Designing a Minibinder Against a Planctomycetia Transcriptional Regulator

The starting design is an 83-residue minibinder that lays its second helix across the helices of its target, a transcriptional regulator from Planctomycetia. Every structure and binding outcome here comes from computation, with nothing measured at the bench.

Target sequence, possibly a single domain: MALTREFIETIKDRADKSPAFRIGLLQEAATAFVTGEPELGRILLRDFVKCTIGFEKLANELGAKSPSVKRMLSAKGNPSSNNLAAIIDILQKQEGVTLDVVTQGKPKPKRSLEKV

Starting binder: MEKVMEVIKEFGLEIDEIGEKEVILVLKGDKMAIFLHINLENLNESTLERVPENVTEKEKLENKAKWRMAKVLLKDFVKKALQ

Predicted complex (target, then binder):
């Protein structure tokens, strides 16, 4: 049996190879914010940044220091709405996309397992 | 089956079990595992399964994030496997 890979290494390798995967990760992070799960959203952004451009480059784009941006995207972070918006805008531009919010109707009775 | 195995290799995923109608892949996190049930009869019916463990509140948040990322990974996997 091959050596077990760490979860984050698998994610990083796919992110390196697939723009659609990176965009999907960014979409999941944005979804967490608009569904009232901001701690989850910050953690998803943190992991996205770790797997893509890195905190040094993001901080330079934001005009901030890397440790400050890391704190903003921690579970205990409390970035201003302006900082959070700027971070998301930098990341979507890096991916060459513009995120668009769509609505979803009331769900049908759900099952216990998620389908693709 | 041949295409699915190629995508498994490309994605660097660990195989948990190979069955007649499905292949089960595993992503191991800290105190959690996520199983990808790849439906060989209909890839679009593939699913995720989470096996929770006793965890702290901090670990619950990290595991939620892993679950969300695994969902995106499975969608990417199925898309690639259907090419």
């Amino acid at each position: 049996m091959a050596l077990t890979r760490e979860f984050i290494e698998t994610i990083k390798d796919r992110a390196d190879k697939s723009p659609a995967f990176r965009i999907g990760l960014l979409q999941e992070a944005a979804t967490a914010f608009v569904t009232g799960e901001p701690e989850l959203g910050r953690i998803l952004l943190r992991d996205f940044v770790k797997c893509t451009i890195g905190f040094e480059k993001l901080a330079n784009e934001l005009g901030a220091k890397s440790p400050s941006v890391k704190r903003m995207l921690s579970a205990k972070g409390n970035p201003s709405s302006n900082n959070l918006a700027a971070i998301i805008d930098i990341l979507q531009k890096q991916e060459g996309v513009t995120l668009d919010v769509v609505t979803q109707g009331k769900p049908k009775p759900k099952r216990s397992l998620e389908k693709v | 089956m041949e295409k699915v195995m190629e995508v498994i290799k490309e994605f660097g995923l660990e195989i948990d079990e190979i069955g007649e109608k499905e292949v089960i892949l595993v992503l191991k996190g800290d105190k959690m595992a996520i199983f990808l049930h790849i439906n060989l009869e209909n890839l679009n019916e593939s699913t995720l399964e989470r096996v929770p463990e006793n965890v702290t509140e901090k670990e619950k948040l990290e595991n939620k994030a892993k679950w969300r990322m695994a969902k995106v990974l499975l969608k990417d996997f199925v898309k690639k496997a259907l090419q």

The binder's Met69, Val72 and Leu73 cover a hydrophobic patch that includes target Phe7, Ile11, Phe21 and Leu25, with salt bridges around it. Other binder residues reach both ends of the target chain. Each round makes swaps in the current lead, the best binder so far, and is judged against it.

1. Problem: What happens on changing loop glycine 12 to aspartate and strand leucine 27 to lysine? Solution: The pair is predicted to be damaging. Gly12 makes a backbone hydrogen bond to target Arg5, and Leu27 rests against target Phe7 and Thr10. The variant cannot be placed reliably, but lost backbone freedom or a charge beside the aromatic ring could be responsible.

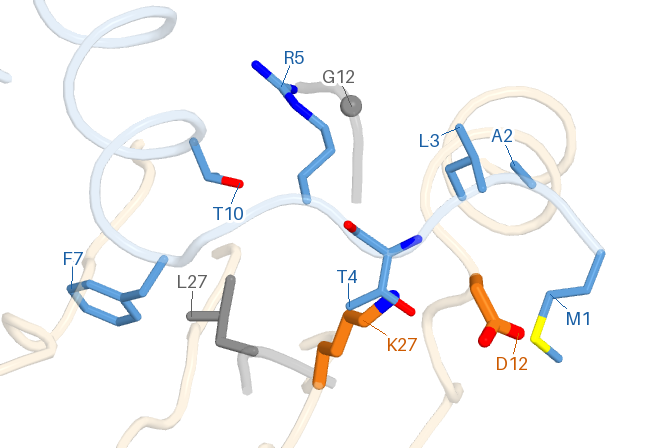
Leucine 27 to lysine and glycine 12 to aspartate are overlaid on the earlier pose, with old side chains gray, new ones orange, and target residues, including Arg5, Phe7 and Thr10, blue. Here and below, any dashes link polar atoms that lie close in one sampled model; the description keeps to bonds found in a majority of the models.

2. Problem: How about loop asparagine 44 to leucine, with valine 72 to tyrosine in the second helix? Solution: This is predicted to be severely damaging. Asn44 only grazes target Val116, whereas Val72 nestles among target Phe21, Gly24, Leu25 and Glu28. No dependable pose emerges; tyrosine may be too large for that hollow, though its effect is not isolated.

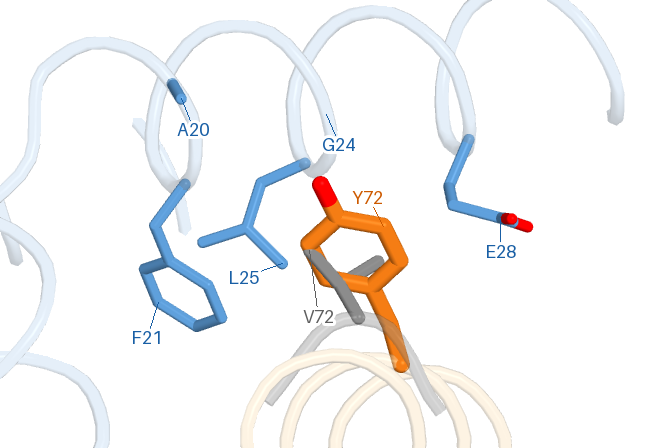
Valine 72 to tyrosine is shown with target Phe21, Gly24, Leu25 and Glu28.

3. Problem: What follows from glutamate 10 to leucine in the first helix and loop serine 46 to isoleucine? Solution: Together they are predicted to be damaging. Glu10 forms a salt bridge with target Arg14, and Ser46 a backbone hydrogen bond with target Val116. The new pose is uncertain, but leucine cannot keep the charge pairing, which may contribute.

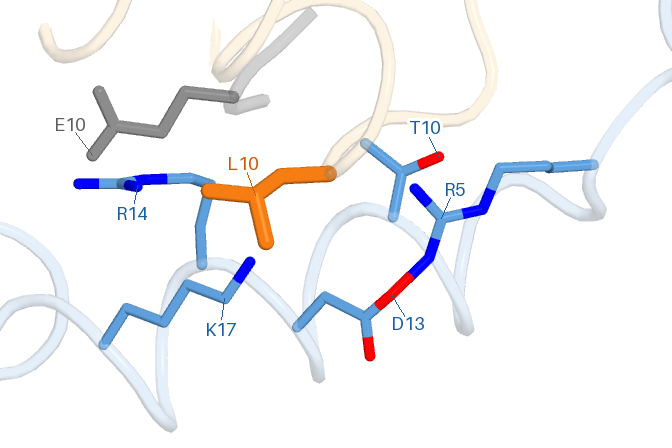
Glutamate 10 to leucine is overlaid on the earlier pose near target Asp13, Arg14 and Lys17.

4. Problem: What does alanine 70 to glutamine do in the second helix? Solution: The predicted effect is severely damaging. Ala70 just brushes target Phe7, and the variant has no trustworthy placement. So slight a contact explains little; perhaps the longer side chain crowds the interface or the binder's own fold.

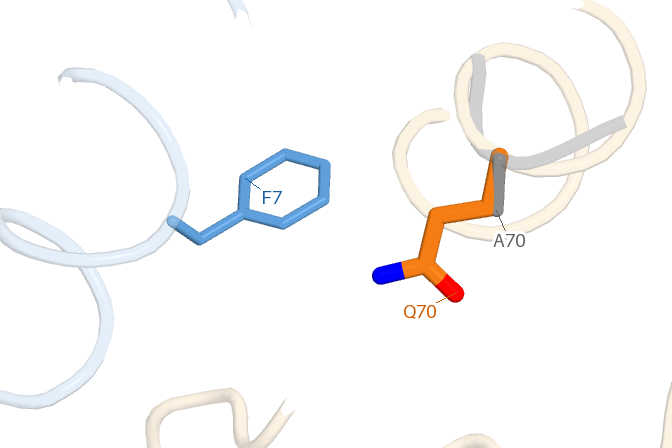
Alanine 70 to glutamine appears beside target Phe7.

5. Problem: How do two helix swaps, phenylalanine 11 to aspartate and valine 72 to threonine, fare? Solution: They are predicted to be damaging. Phe11 lies against target Arg14, and Val72 against target Phe21 and Leu25. The new contacts are unresolved, but both swaps make a nonpolar packing surface more polar, and either could be costly.

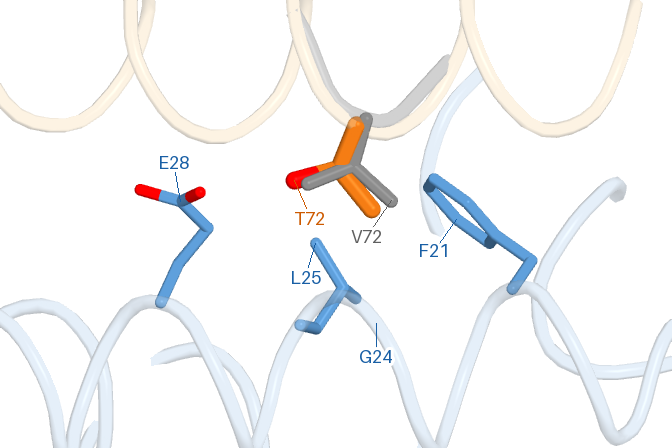
Valine 72 to threonine is drawn among target Phe21, Gly24, Leu25 and Glu28.

6. Problem: What if glycine 12 to glutamine accompanies leucine 27 to lysine? Solution: This combination is also predicted to be damaging. Without a reliable pose, the old contacts with target Arg5, Phe7 and Thr10 cannot be followed. Lys27 is a suspect shared with round 1, but both rounds also remove the glycine.

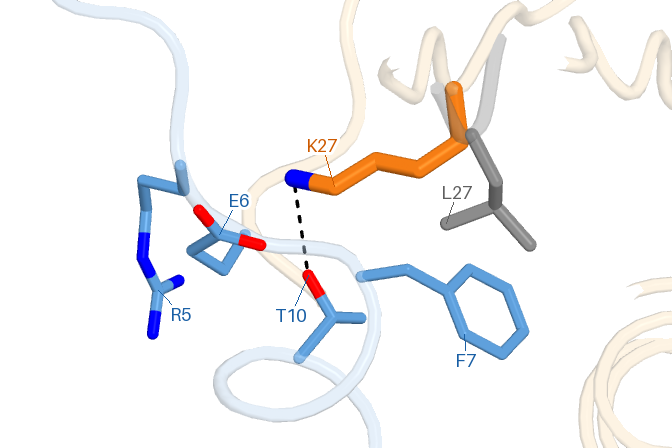
Leucine 27 to lysine is shown near target Arg5, Glu6, Phe7 and Thr10.

7. Problem: Where do glutamate 10 to histidine and serine 46 to alanine take the design? Solution: The result is predicted to be damaging. Neither new residue holds a steady contact, so their links to target Arg14 and Val116 disappear. The binder shifts: Ala70, Leu73 and Phe77 gain packing, while Phe11, Gly12 and Leu27 lose contacts, apparently a poor trade.

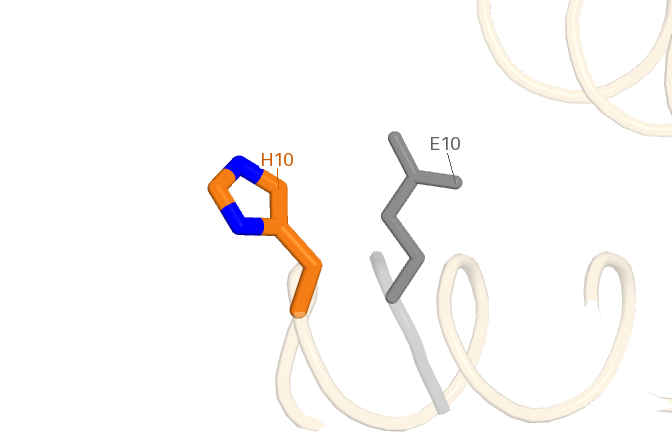
Glutamate 10 to histidine is shown with the old binder overlaid on the new pose and no target residue near enough to draw.

8. Problem: What comes of lysine 64 to phenylalanine in the second helix? Solution: This swap is predicted to be damaging. Lys64 pairs with target Glu37 while leaning on target Leu40. The variant's placement is unclear, but a ring cannot supply that salt bridge, suggesting that the charge matters.

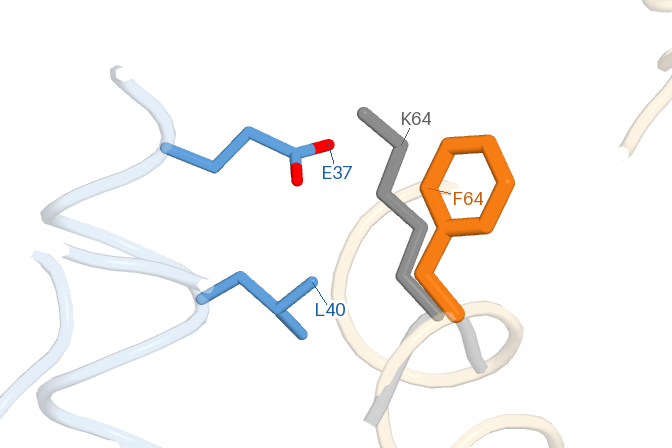
Lysine 64 to phenylalanine appears with target Glu37 and Leu40.

9. Problem: How does valine 72 to aspartate fare alone? Solution: It is predicted to be damaging. No convincing pose replaces valine's fit against target Phe21, Gly24, Leu25 and Glu28. Aspartate would probably bury a charge in a greasy hollow, next to another acid.

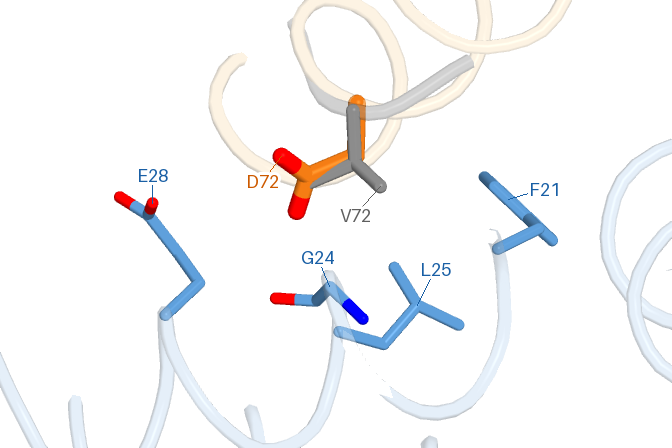
Valine 72 to aspartate is drawn with target Phe21, Gly24, Leu25 and Glu28.

10. Problem: And leucine 74 to aspartate, further along that helix? Solution: A severely damaging effect is predicted. Leu74 touches Val116 at the target's tail, and the variant cannot be positioned with confidence. The charge may disrupt that nonpolar contact or unsettle the binder's helix.

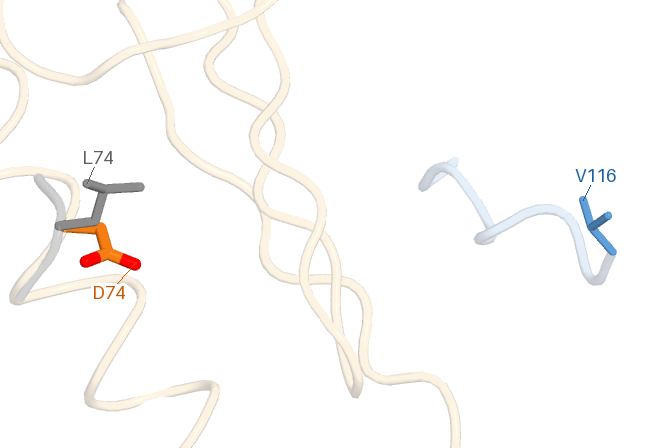
Leucine 74 to aspartate is shown beside target Val116.

11. Problem: What results from loop leucine 43 to proline and helix methionine 69 to glutamine? Solution: The pair is predicted to be advantageous, and both enter the current lead. Gln69 retains methionine's packing against target Phe7, Ile11 and Leu25, adds target Leu44, and hydrogen-bonds to target Asp47, which methionine merely touches. An amide plausibly suits this border between greasy and charged surface. Position 43 has no stable contact either way, though proline could contribute by stiffening the loop.

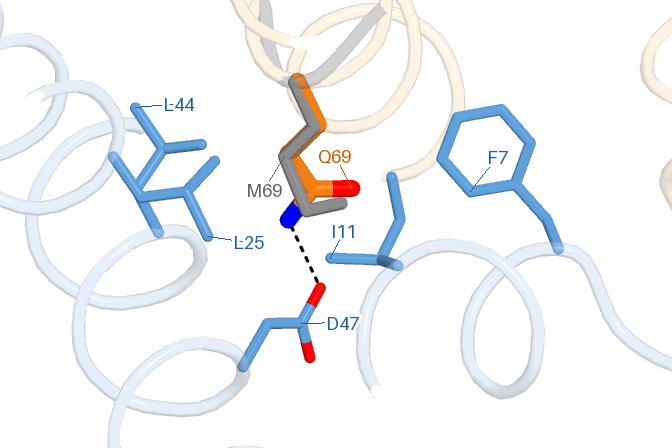
Methionine 69 to glutamine appears among target Phe7, Ile11, Leu25, Leu44 and Asp47.

12. Problem: What does arginine 50 to leucine do in the fourth strand? Solution: It is predicted to be strongly advantageous and is carried forward. Neither side chain engages the target steadily, although binder Ile34 now meets target Phe7. The contacts hardly explain so large a gain; leucine may act through the binder's fold.

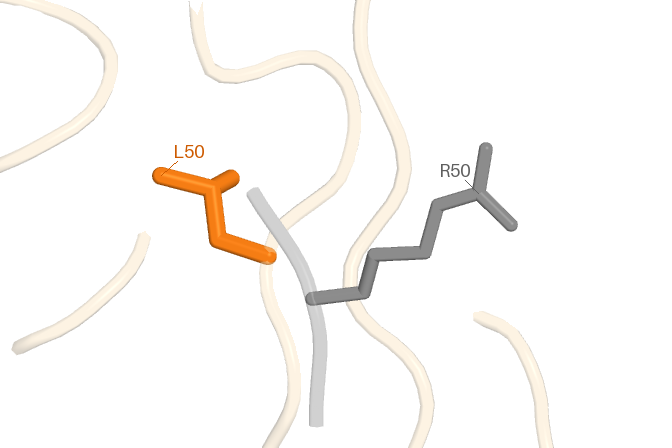
Arginine 50 to leucine is shown with no target residue close enough to draw.

13. Problem: What about strand glutamate 17 to aspartate with helix lysine 71 to arginine? Solution: These swaps are predicted to be tolerated, changing little, so the current lead stays. Position 17 has no lasting contact before or after. Lys71 by now only skims target Glu28, whereas Arg71 forms salt bridges with target Glu28 and Glu114. Those bridges may barely repay the cost of shedding water.

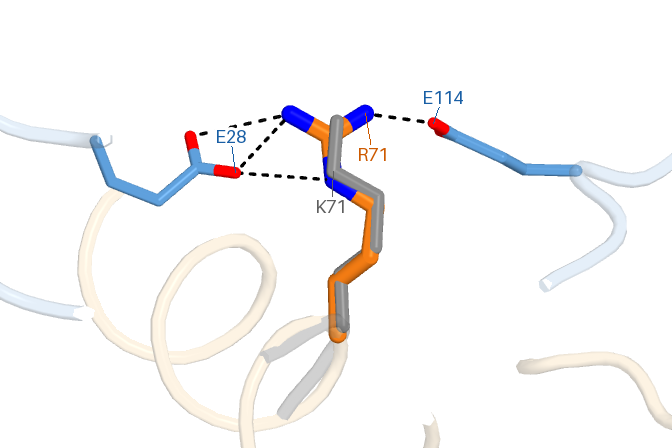
Lysine 71 to arginine is drawn with target Glu28 and Glu114.

14. Problem: How does the design respond to phenylalanine 11 to arginine and asparagine 44 to histidine? Solution: Predicted to be tolerated but no improvement, the pair is left behind. Arg11 keeps the packing against target Arg14 and adds a backbone hydrogen bond to target Arg5, but brings like charges together. Binder Leu27 loses target Thr10, binder Leu73 loses target Arg14, and position 44 stays unengaged. Gains and losses may cancel.

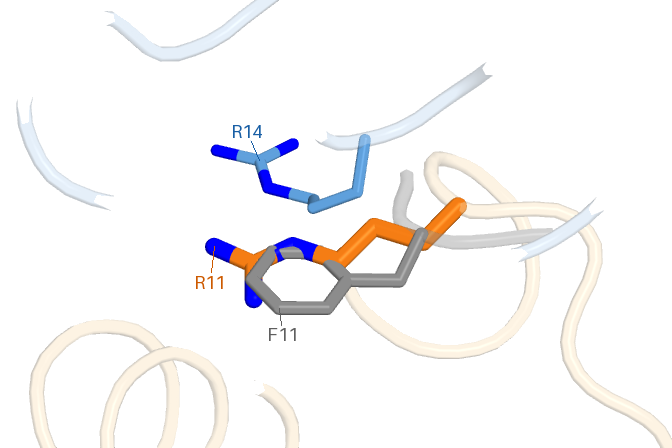
Phenylalanine 11 to arginine appears beside target Arg14.

15. Problem: What happens with lysine 66 to isoleucine and valine 72 to isoleucine, both in the second helix? Solution: The combination is predicted to be damaging. Ile66 still meets target Phe7, and Ile72 keeps all of valine's neighbours, so the contacts offer no explanation. Extra bulk at 72 or a branched side chain at helical position 66 might be responsible.

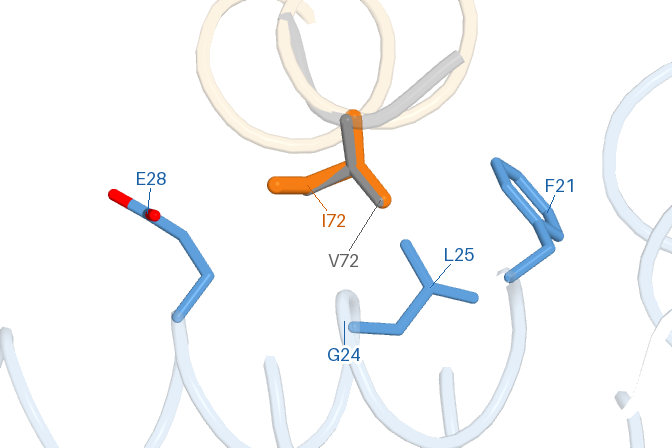
Valine 72 to isoleucine is shown among target Phe21, Gly24, Leu25 and Glu28.

16. Problem: What do two strand swaps, lysine 28 to arginine and proline 52 to serine, bring? Solution: They are predicted to be advantageous, and both join the current lead. Arg28 keeps the backbone hydrogen bond that Lys28 now makes with target Phe7 and adds packing against target Thr4. Binder Ala65 also gains target Ile43. Position 52 makes no steady contact either way, but serine may suit a strand better, so the credit remains open.

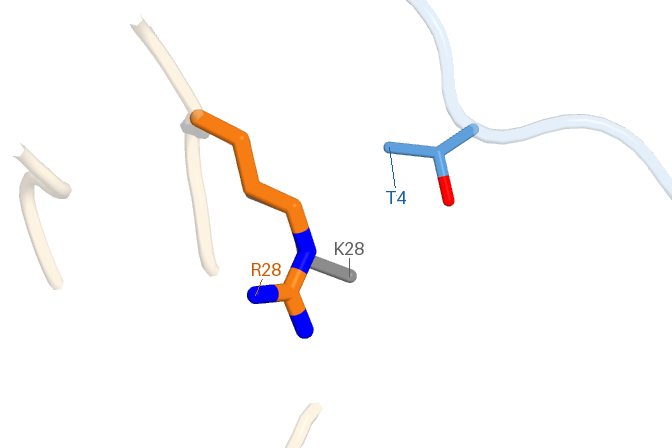
Lysine 28 to arginine is drawn beside target Thr4.

17. Problem: What follows from glutamate 62 to leucine and leucine 74 to glutamine in the second helix? Solution: The pair is predicted to be tolerated, essentially neutral, and is not kept. Leu62 gives up a salt bridge to target Arg46, escapes the like charge of target Asp47, and meets target Ile43, which binder Ala65 releases. Binder Lys80 also nears the positive target Arg14. Leu74 has already lost its contact, and Gln74 only grazes target Val116; this, or glutamine's neutrality, may explain the contrast with round 10.

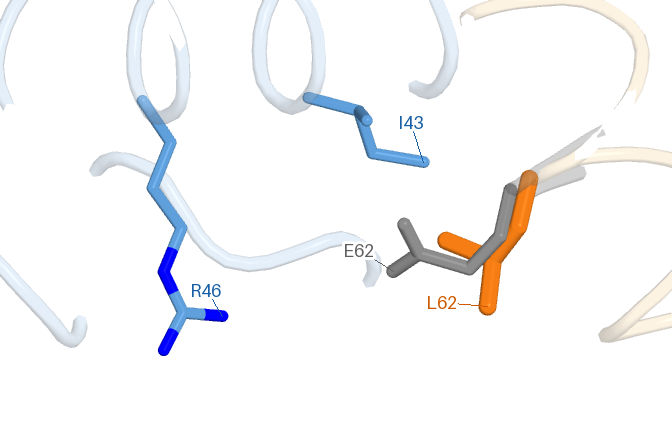
Glutamate 62 to leucine appears with target Ile43 and Arg46.

18. Problem: How do arginine 28 to methionine and lysine 64 to histidine fare? Solution: Their predicted effect is damaging. Met28 preserves the contacts with target Thr4 and Phe7, while His64 keeps target Leu40 but loses the salt bridge to target Glu37. That loss is the likelier cause, consistent with round 8, though the swaps are not separated.

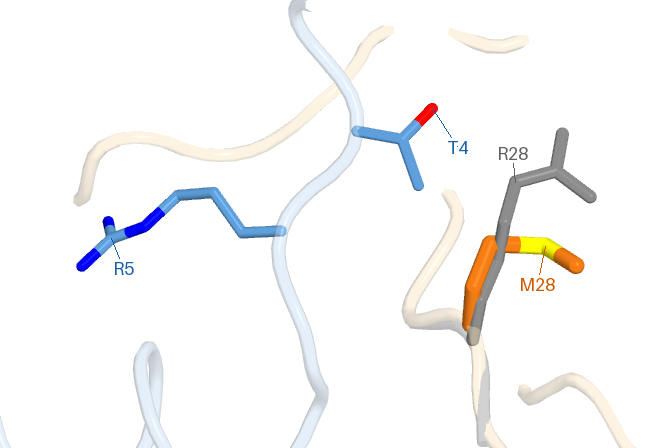
Arginine 28 to methionine is shown near target Thr4 and Arg5.

The best design overall comes from round 16. It carries Arg28, Pro43, Leu50, Ser52 and Gln69, a set predicted to be strongly advantageous over the start, and its interface is modelled with confidence.

Final binder: MEKVMEVIKEFGLEIDEIGEKEVILVLRGDKMAIFLHINLENPNESTLELVSENVTEKEKLENKAKWRQAKVLLKDFVKKALQ

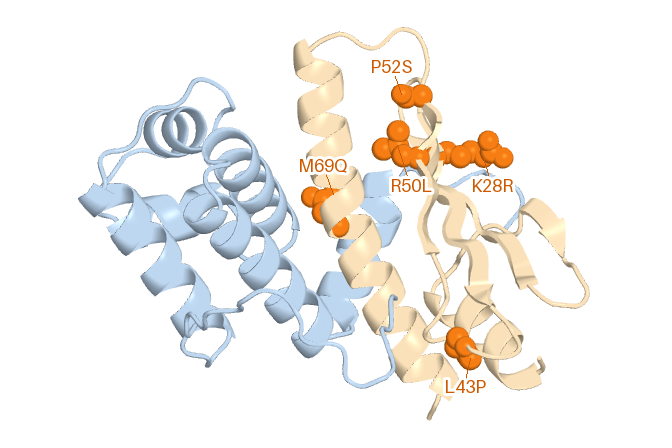
The whole final complex shows the target in pale blue, the binder in pale orange, and side chains that differ from the start as orange spheres.

What, then, does this target want? The predictions favor a helix with a snug nonpolar centre: compact Val72 against target Gly24 and Leu25, and Leu73 against target Phe21. Gln69, which arrives together with Pro43, combines packing with a hydrogen bond to target Asp47. Binder Leu27 and Ile34 supply hydrophobic cover for target Phe7, whose backbone pairs with that of binder Arg28.

Around this centre, the predictions favor complementary charge: binder Lys64, Arg68 and Lys71 facing the acidic patch of target Glu28 and Glu37, and binder Glu10 and Asp76 facing target Arg14. Away from the interface, they favor leucine over arginine at binder position 50. They disfavor aspartate at 72 or 74, glutamine in place of small Ala70, and loss of the positive charge at 64. Less certainly, because the swaps come in pairs, they also disfavor extra bulk at 72 and lysine at 27.